# A minibinder on the strands of Enhancer of rudimentary homolog

An exposed aspartate, within reach of several binder side chains, marks this site on Enhancer of rudimentary homolog from Cyanidiaceae. It sits among strands that mix hydrophobic and charged residues.

Target sequence: MTHTVLLLQTGASKNTRTYFDYESTPEMVEGVCRLYEQGVRLAQPGQTHIEYDVADLYRFVDQLPDCGVLTYDTEARMYRPHNKQWLKEQCYRHLKAKAK

Starting minibinder, 88 residues: MELIKQGKDLNAVLRKLKEDEEEALVVEEAVVYKNDDGSYLIEFRLLEDPNRTYTVTVPKPTPNGRLIAKLPYDDDDDDDYLVVVVKV

Predicted starting complex, target first:
Amino acid sequence: MTHTVLLLQTGASKNTRTYFDYESTPEMVEGVCRLYEQGVRLAQPGQTHIEYDVADLYRFVDQLPDCGVLTYDTEARMYRPHNKQWLKEQCYRHLKAKAK
Amino acid sequence: MELIKQGKDLNAVLRKLKEDEEEALVVEEAVVYKNDDGSYLIEFRLLEDPNRTYTVTVPKPTPNGRLIAKLPYDDDDDDDYLVVVVKV
Repeated sequence: MTHTVLLLQTGASKNTRTYFDYESTPEMVEGVCRLYEQGVRLAQPGQTHIEYDVADLYRFVDQLPDCGVLTYDTEARMYRPHNKQWLKEQCYRHLKAKAK
Repeated sequence: MELIKQGKDLNAVLRKLKEDEEEALVVEEAVVYKNDDGSYLIEFRLLEDPNRTYTVTVPKPTPNGRLIAKLPYDDDDDDDYLVVVVKV
């Protein structure tokens, strides 16, 4: 289990900076998926089933004014920062694993 | 006010938004107190700037038992900030 912090800015204002934390990186990616899905539901009320692929998630992440991830390294006892590209790679791996 | 933690368990990460850069910083003299109202006070210094004490109040831990806060890093640059994480 790798404690993971998702850092977001959802709009141009600093007031849109927020964070979520998760017990694992896979749970963090599921959280990103839920955030994307919530945005789709708000834009298209009444849609109960949402289908998307990794390209949709990449666009969602790319549109964020800021995002980053911290993962806890238990051996080093420190949080390691990761950028948007790393997050996209985790999203890809997660969706690929679910397709199996 | 009750001392909860002292020492090495506080992590600080500098985010430089304009540069799209992040850096883990070395924290010194970290302390965490629990206030009478149930909130937490975190105080620490960074090795790079030993004359500045950072403080922040966090209302409650996350469900995963962490205190997480964002602080200004440089009073003159709103695009740089610290993220601190403490396990409680």

All structures and outcomes here come from computation, and none has been checked by experiment. Each variant is built on the best design so far, the incumbent, and compared with it. Substitutions always refer to the binder.

## Around the target's His3 and Asp21

Arg66Leu replaces a strand arginine that lies against the target's His3 and hydrogen-bonds to its Tyr79. The variant ranks lower. No reliable bound structure emerges, so the cause is uncertain, although leucine cannot supply that hydrogen bond.

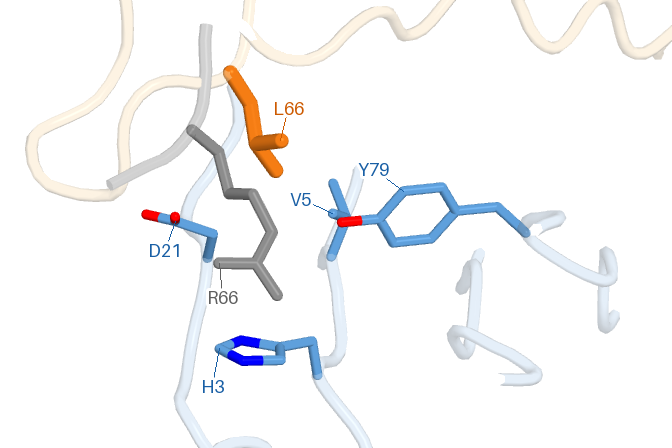
Arg66Leu near the target's His3, Asp21 and Tyr79, with the old side chain gray, the new one orange and target residues blue. In every panel, a dashed line is a polar contact in that particular model; the description keeps to bonds found in a majority of the models.

Asn64Asp alters a loop residue that touches and hydrogen-bonds to the target's Asp21. The modelled interaction gets weaker. A negative charge now sits beside Asp21, and the binder's Thr62 also loses its bond to that residue. Repulsion between the carboxylates is the likely cause.

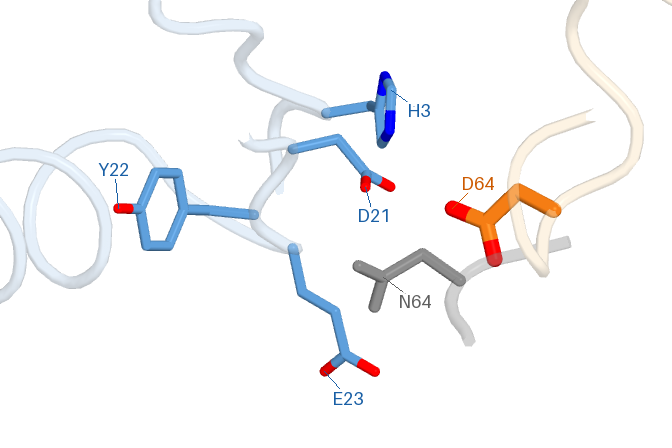
Asn64Asp with the target's Asp21, Tyr22 and Glu23.

## The target's Pro81 and its neighbours

Val13Leu enlarges a strand residue resting on the target's Leu70 and Pro81. This is predicted to be deleterious. Leucine touches the same partners, so the contacts do not explain the loss.

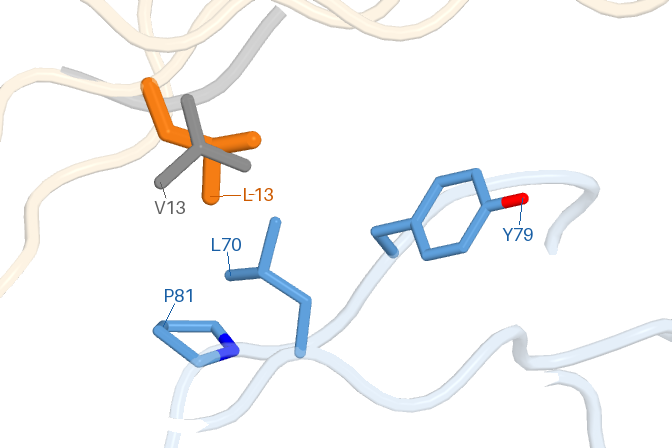
Val13Leu with the target's Leu70, Tyr79 and Pro81.

Glu22Phe exchanges a strand glutamate, also lying against the target's Pro81, for an aromatic ring. The modelled interaction gets much stronger, and this variant becomes the incumbent. Phenylalanine covers the target's Gly68 as well as Pro81. Glycine leaves room for a ring, and covering this nonpolar patch probably costs less with a hydrocarbon than with a carboxylate. The gain comes even though the binder's Arg15 loses a hydrogen bond to the backbone of the target's Cys67.

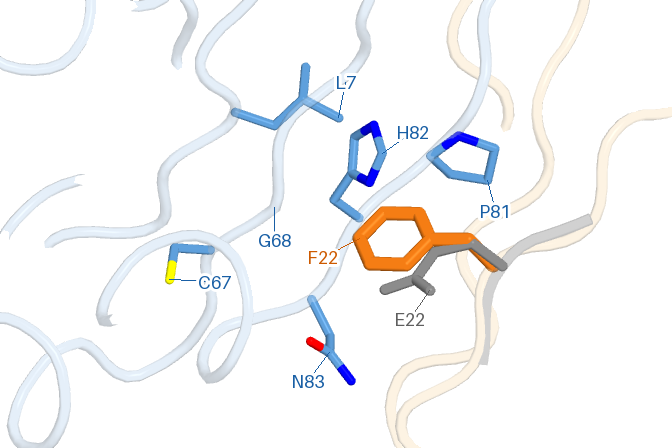
Glu22Phe with the target's Leu7, Gly68 and Pro81.

## The target's Asp66 and the rim of the site

Arg15Trp removes a strand arginine that forms a salt bridge with the target's Asp66. It ranks below the incumbent. Tryptophan spreads over the target's Leu7, Leu8 and Arg17 and hydrogen-bonds to Asp66, but hydrogen bonds elsewhere disappear. The added packing apparently fails to repay these losses and the missing charge pair.

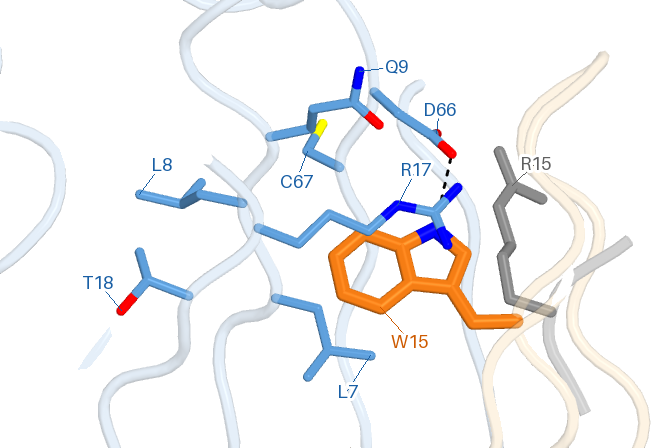
Arg15Trp with the target's Leu7, Leu8, Arg17 and Asp66.

Asn11His, Arg15Lys, Phe22Tyr and Val85Thr come together. In the incumbent, loop residue Asn11 and strand residue Val85 touch the target's Tyr79, with Asn11 also bonding to its backbone; positions 15 and 22 are as above. The combination is predicted to be deleterious. Lysine keeps the salt bridge, tyrosine and threonine retain the old packing, and histidine bonds instead to the backbone of the target's Arg77. No single substitution can be blamed.

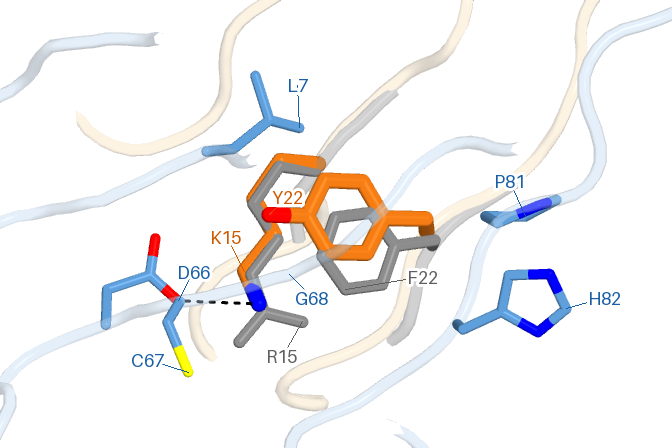
Phe22Tyr and Arg15Lys with the target's Asp66, Gly68 and Pro81.

Another variant joins Arg15Trp with Thr62Ser, Asn64Arg and Arg66Tyr. The original residues contact the target's Asp66 from position 15, Asp21 from loop positions 62 and 64, and His3 and Tyr79 from position 66. The modelled interaction weakens. Arg64 forms salt bridges with the target's Asp21 and Glu27, and Ser62 keeps its hydrogen bond, but the Asp66 salt bridge and the bond from position 66 to Tyr79 are gone. Arg15Trp is already unfavorable alone and may mask a useful companion.

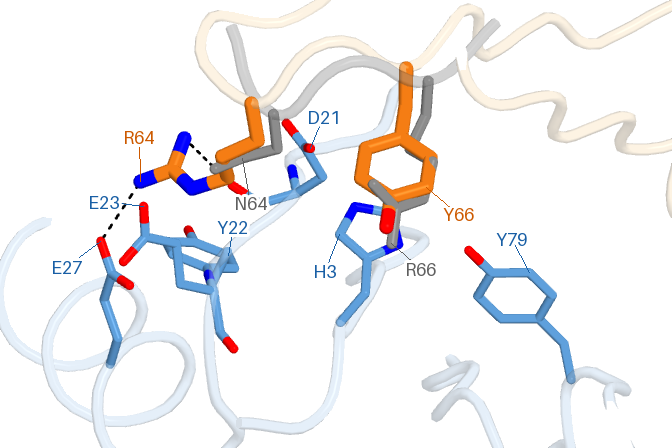
Asn64Arg and Arg66Tyr with the target's His3, Asp21, Glu27 and Tyr79.

Arg66Asn puts a short polar residue where arginine spans the target's His3 and Tyr79. The variant ranks far lower. Asparagine hydrogen-bonds to His3 but no longer reaches Tyr79. Together with the leucine result, this suggests that the position needs both length and polarity.

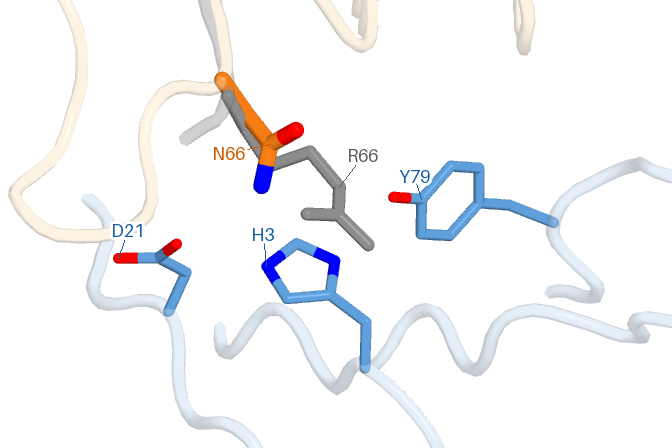
Arg66Asn with the target's His3, Asp21 and Tyr79.

Arg15His again changes the binder's salt-bridge partner for the target's Asp66. It is predicted to be strongly deleterious. Histidine touches and hydrogen-bonds to Asp66, but it is shorter and mostly uncharged at neutral pH. As with tryptophan, a neutral hydrogen bond seems a poor replacement for the ion pair.

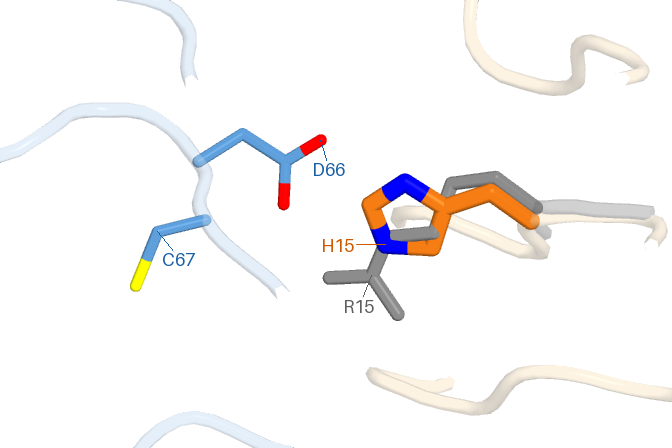
Arg15His with the target's Asp66 and Cys67.

## The target's Arg17 to Asp21 strand and its Tyr79

Tyr81Gln takes away a strand aromatic that rests against the target's Arg17. The modelled interaction becomes weaker. Glutamine still touches Arg17, but the binder's Asp78 loses its backbone hydrogen bond there. A flat ring may support the arginine better than a flexible amide does.

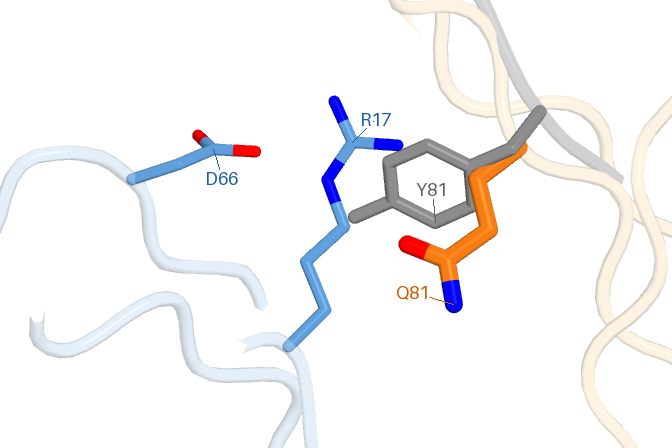
Tyr81Gln with the target's Arg17 and Asp66.

Ile68Tyr enlarges a strand residue that contacts the target's Val5, Tyr19 and Asp21 and makes a backbone hydrogen bond to Tyr19. It falls far below the incumbent. Tyrosine touches the target's Leu7 and Tyr19, the backbone bond vanishes, and the binder's Phe22 leaves the target's Gly68. The ring is probably too bulky to let the neighbouring strands settle.

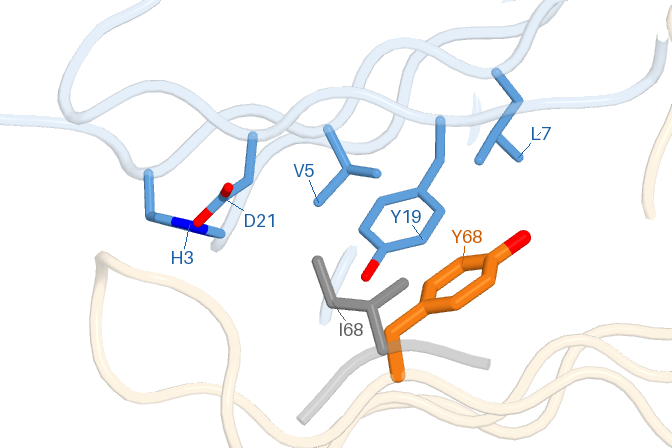
Ile68Tyr with the target's Val5, Leu7, Tyr19 and Asp21.

Asn11Asp adds a charge to the loop residue that touches the target's Tyr79 and bonds to its backbone. The prediction is deleterious. Aspartate keeps the packing but loses the hydrogen bond, plausibly because it lacks asparagine's donor group.

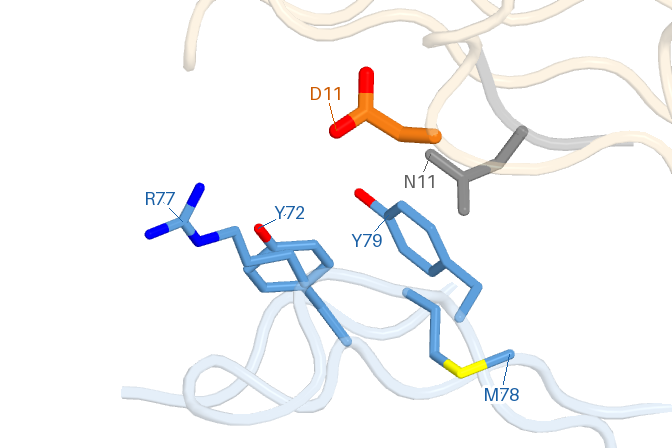
Asn11Asp with the target's Arg77, Met78 and Tyr79.

Arg15Gln, Phe22Ile, Ile68Arg and Val83Ile all fall on binder strands. The old residues contact, respectively, the target's Asp66, its Gly68 and Pro81, its Val5, Tyr19 and Asp21, and its Leu7. The modelled interaction gets much weaker. The binder shifts, and although Arg68 pairs with Asp21, Gln15 leaves Asp66, Ile22 leaves Pro81 and Ile83 moves to Tyr19. Too many anchors change at once to single one out.

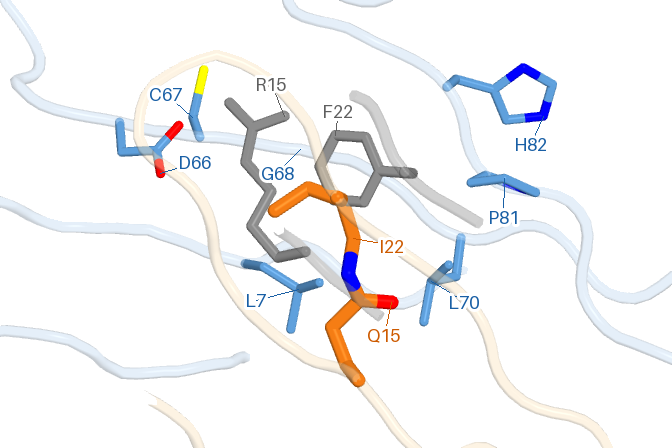
Phe22Ile and Arg15Gln with the target's Leu7, Asp66, Gly68 and Pro81.

Thr62Ser, now alone, trims a methyl group from a loop residue that touches and hydrogen-bonds to the target's Asp21. It is predicted to be beneficial and is carried forward. Serine keeps the hydrogen bond, and the binder's Asn64 gains one to the Asp21 backbone. The smaller side chain may let the loop sit more comfortably. Its earlier appearance in a lower-ranking combination concealed this benefit.

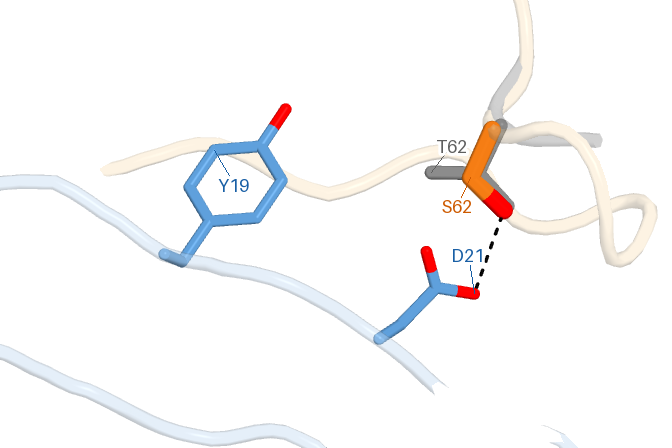
Thr62Ser with the target's Tyr19 and Asp21.

Asn11Asp and Arg66Leu return alongside Ser62Met and Asp79Ile. Positions 11 and 66 bond to the target's Tyr79 in the incumbent, Ser62 bonds to its Asp21, and loop residue Asp79 grazes its Arg17. The variant ranks much lower. The binder moves, positions 62 and 64 lose their hydrogen bonds to Asp21, Asp11 only brushes the target's Met78, and Ile79 finds no lasting partner. Removing several polar anchors is a likely cause, though their shares cannot be separated.

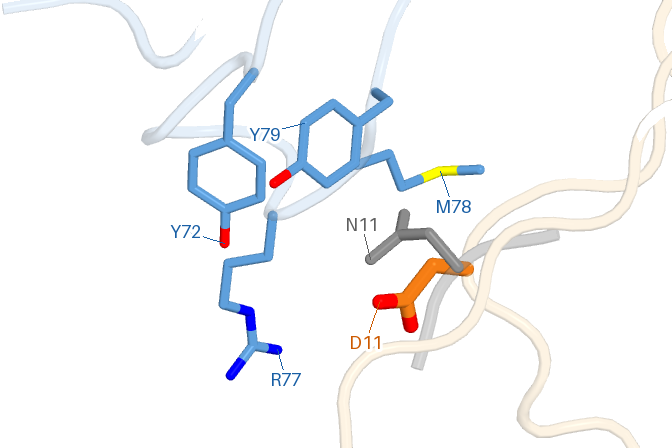
Asn11Asp with the target's Arg77, Met78 and Tyr79.

## The target's Lys14, Arg17 and Met78

Asn11Pro, Asn64His, Lys70Leu and Tyr81Phe are made together. Beforehand, Asn11 bonds to the backbone of the target's Tyr79, Asn64 bonds to its Asp21, and strand residues Lys70 and Tyr81 both lie against its Arg17. The modelled interaction strengthens, making this the new incumbent. Pro11 rests on Tyr79, His64 bonds to the Asp21 backbone and touches the target's Tyr22 and Glu23, and Phe81 stays on Arg17. The binder's Leu70 makes only glancing contacts but removes a positive charge beside Arg17. That relief may help, although this variant alone cannot assign credit.

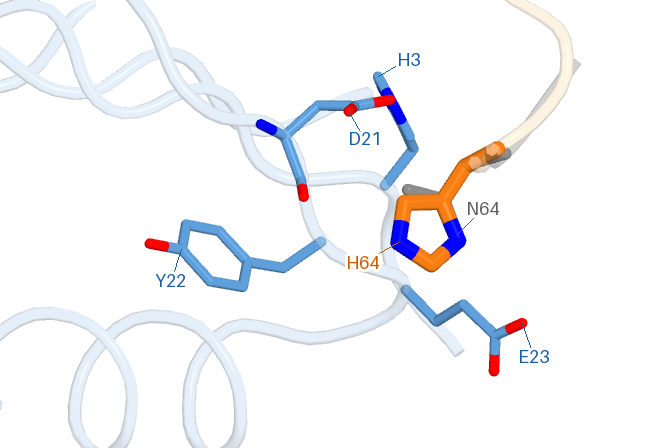
Asn64His with the target's Asp21, Tyr22 and Glu23.

Arg15Asn is combined with the loop substitutions Pro63Gly, Asp78Glu and Asp79Glu. Arg15 pairs with the target's Asp66, and Pro63 skims its Asp21. Both binder aspartates make backbone hydrogen bonds to the target's Arg17, and Asp79 also pairs with its Lys14. The set is predicted to be strongly deleterious. Asn15 and Gly63 have no stable contacts, Glu78 only grazes Lys14, and Glu79 switches its salt bridge to Arg17. Losing Arg15 probably contributes, given the single substitutions there, but the loop changes may matter too.

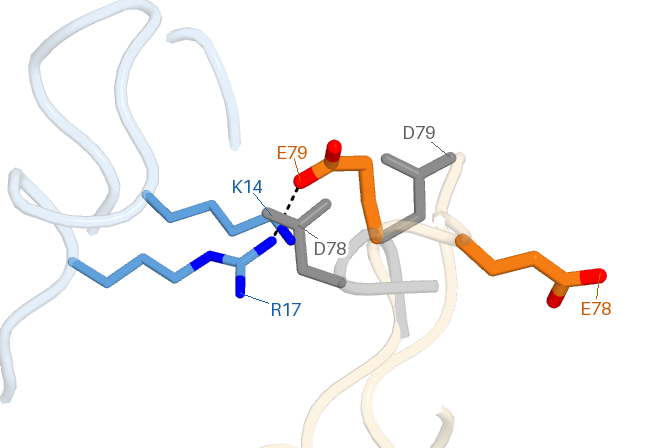
Asp79Glu and Asp78Glu with the target's Lys14 and Arg17.

Leu70Lys restores lysine where leucine lightly touches the target's Leu7, Arg17, Thr18 and Tyr19. The modelled interaction becomes far weaker. Lysine places its charge near Arg17, the binder shifts, and its Arg15 loses the salt bridge to the target's Asp66. This reversal isolates position 70: in this background leucine matters, probably because it avoids repulsion.

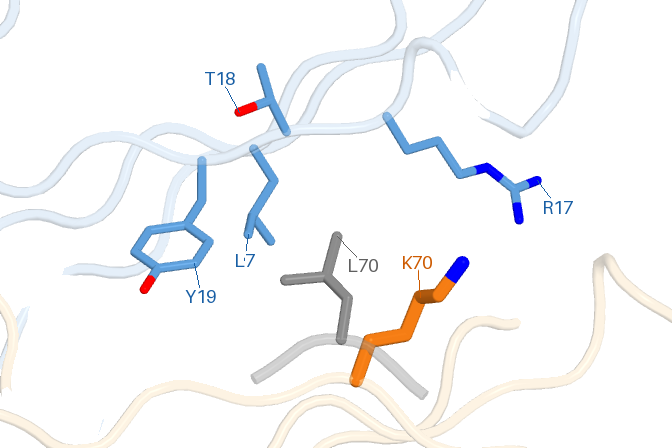
Leu70Lys with the target's Leu7, Arg17, Thr18 and Tyr19.

Ala24Trp places a large ring at a strand position that only brushes the target's Met78. It ranks far below the incumbent. Tryptophan lies on the target's Met78 and Tyr79, but the binder's Pro11 loses Tyr79, its Val13 loses the target's Leu70, and its Asp9 loses a salt bridge to the target's Arg77. The ring appears to displace an already well-seated segment.

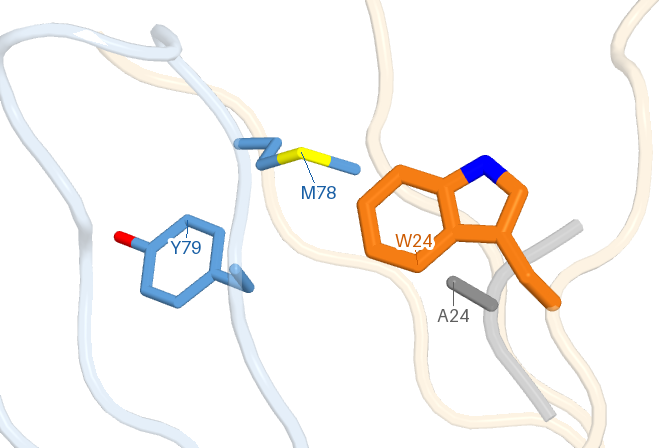
Ala24Trp with the target's Met78 and Tyr79.

## What this surface wants

The best design carries Asn11Pro, Glu22Phe, Thr62Ser, Asn64His, Lys70Leu and Tyr81Phe. It ranks far above the start, and its interface is predicted with confidence.

Final sequence: MELIKQGKDLPAVLRKLKEDEFEALVVEEAVVYKNDDGSYLIEFRLLEDPNRTYTVTVPKPSPHGRLIALLPYDDDDDDDFLVVVVKV

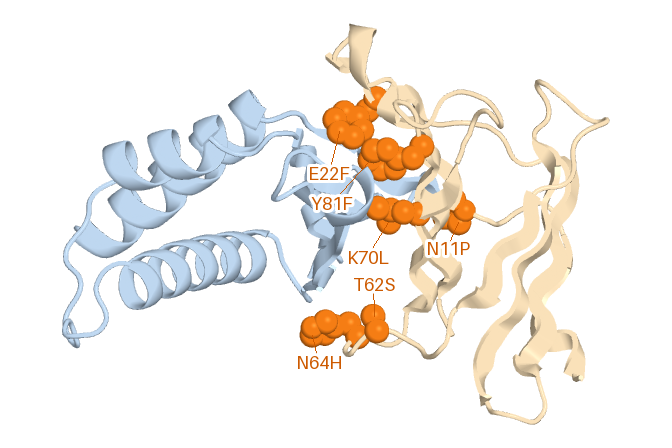
The final complex, with the target pale blue, the binder pale orange and side chains that differ from the start as orange spheres.

The predictions favor phenylalanine at binder position 22 over the target's Gly68 and Pro81, the largest gain from one substitution. They favor arginine at 15 for the target's Asp66, and arginine at 66 beside its His3. At the target's Asp21, they prefer a small hydroxyl at binder position 62 and a hydrogen-bonding residue that is not acidic at 64. Near the target's Arg17, they favor an aromatic ring at 81 and uncharged leucine at 70, with binder aspartates 78 and 79 retained to meet Arg17 and Lys14.

The predictions also favor keeping the binder's Val13, Ala24 and Ile68 at their present size, since a larger residue ranks lower at each. The things to avoid are like charges beside the target's Asp21 or Arg17, a neutral partner for its Asp66, and bulk that gains new contacts by displacing established ones.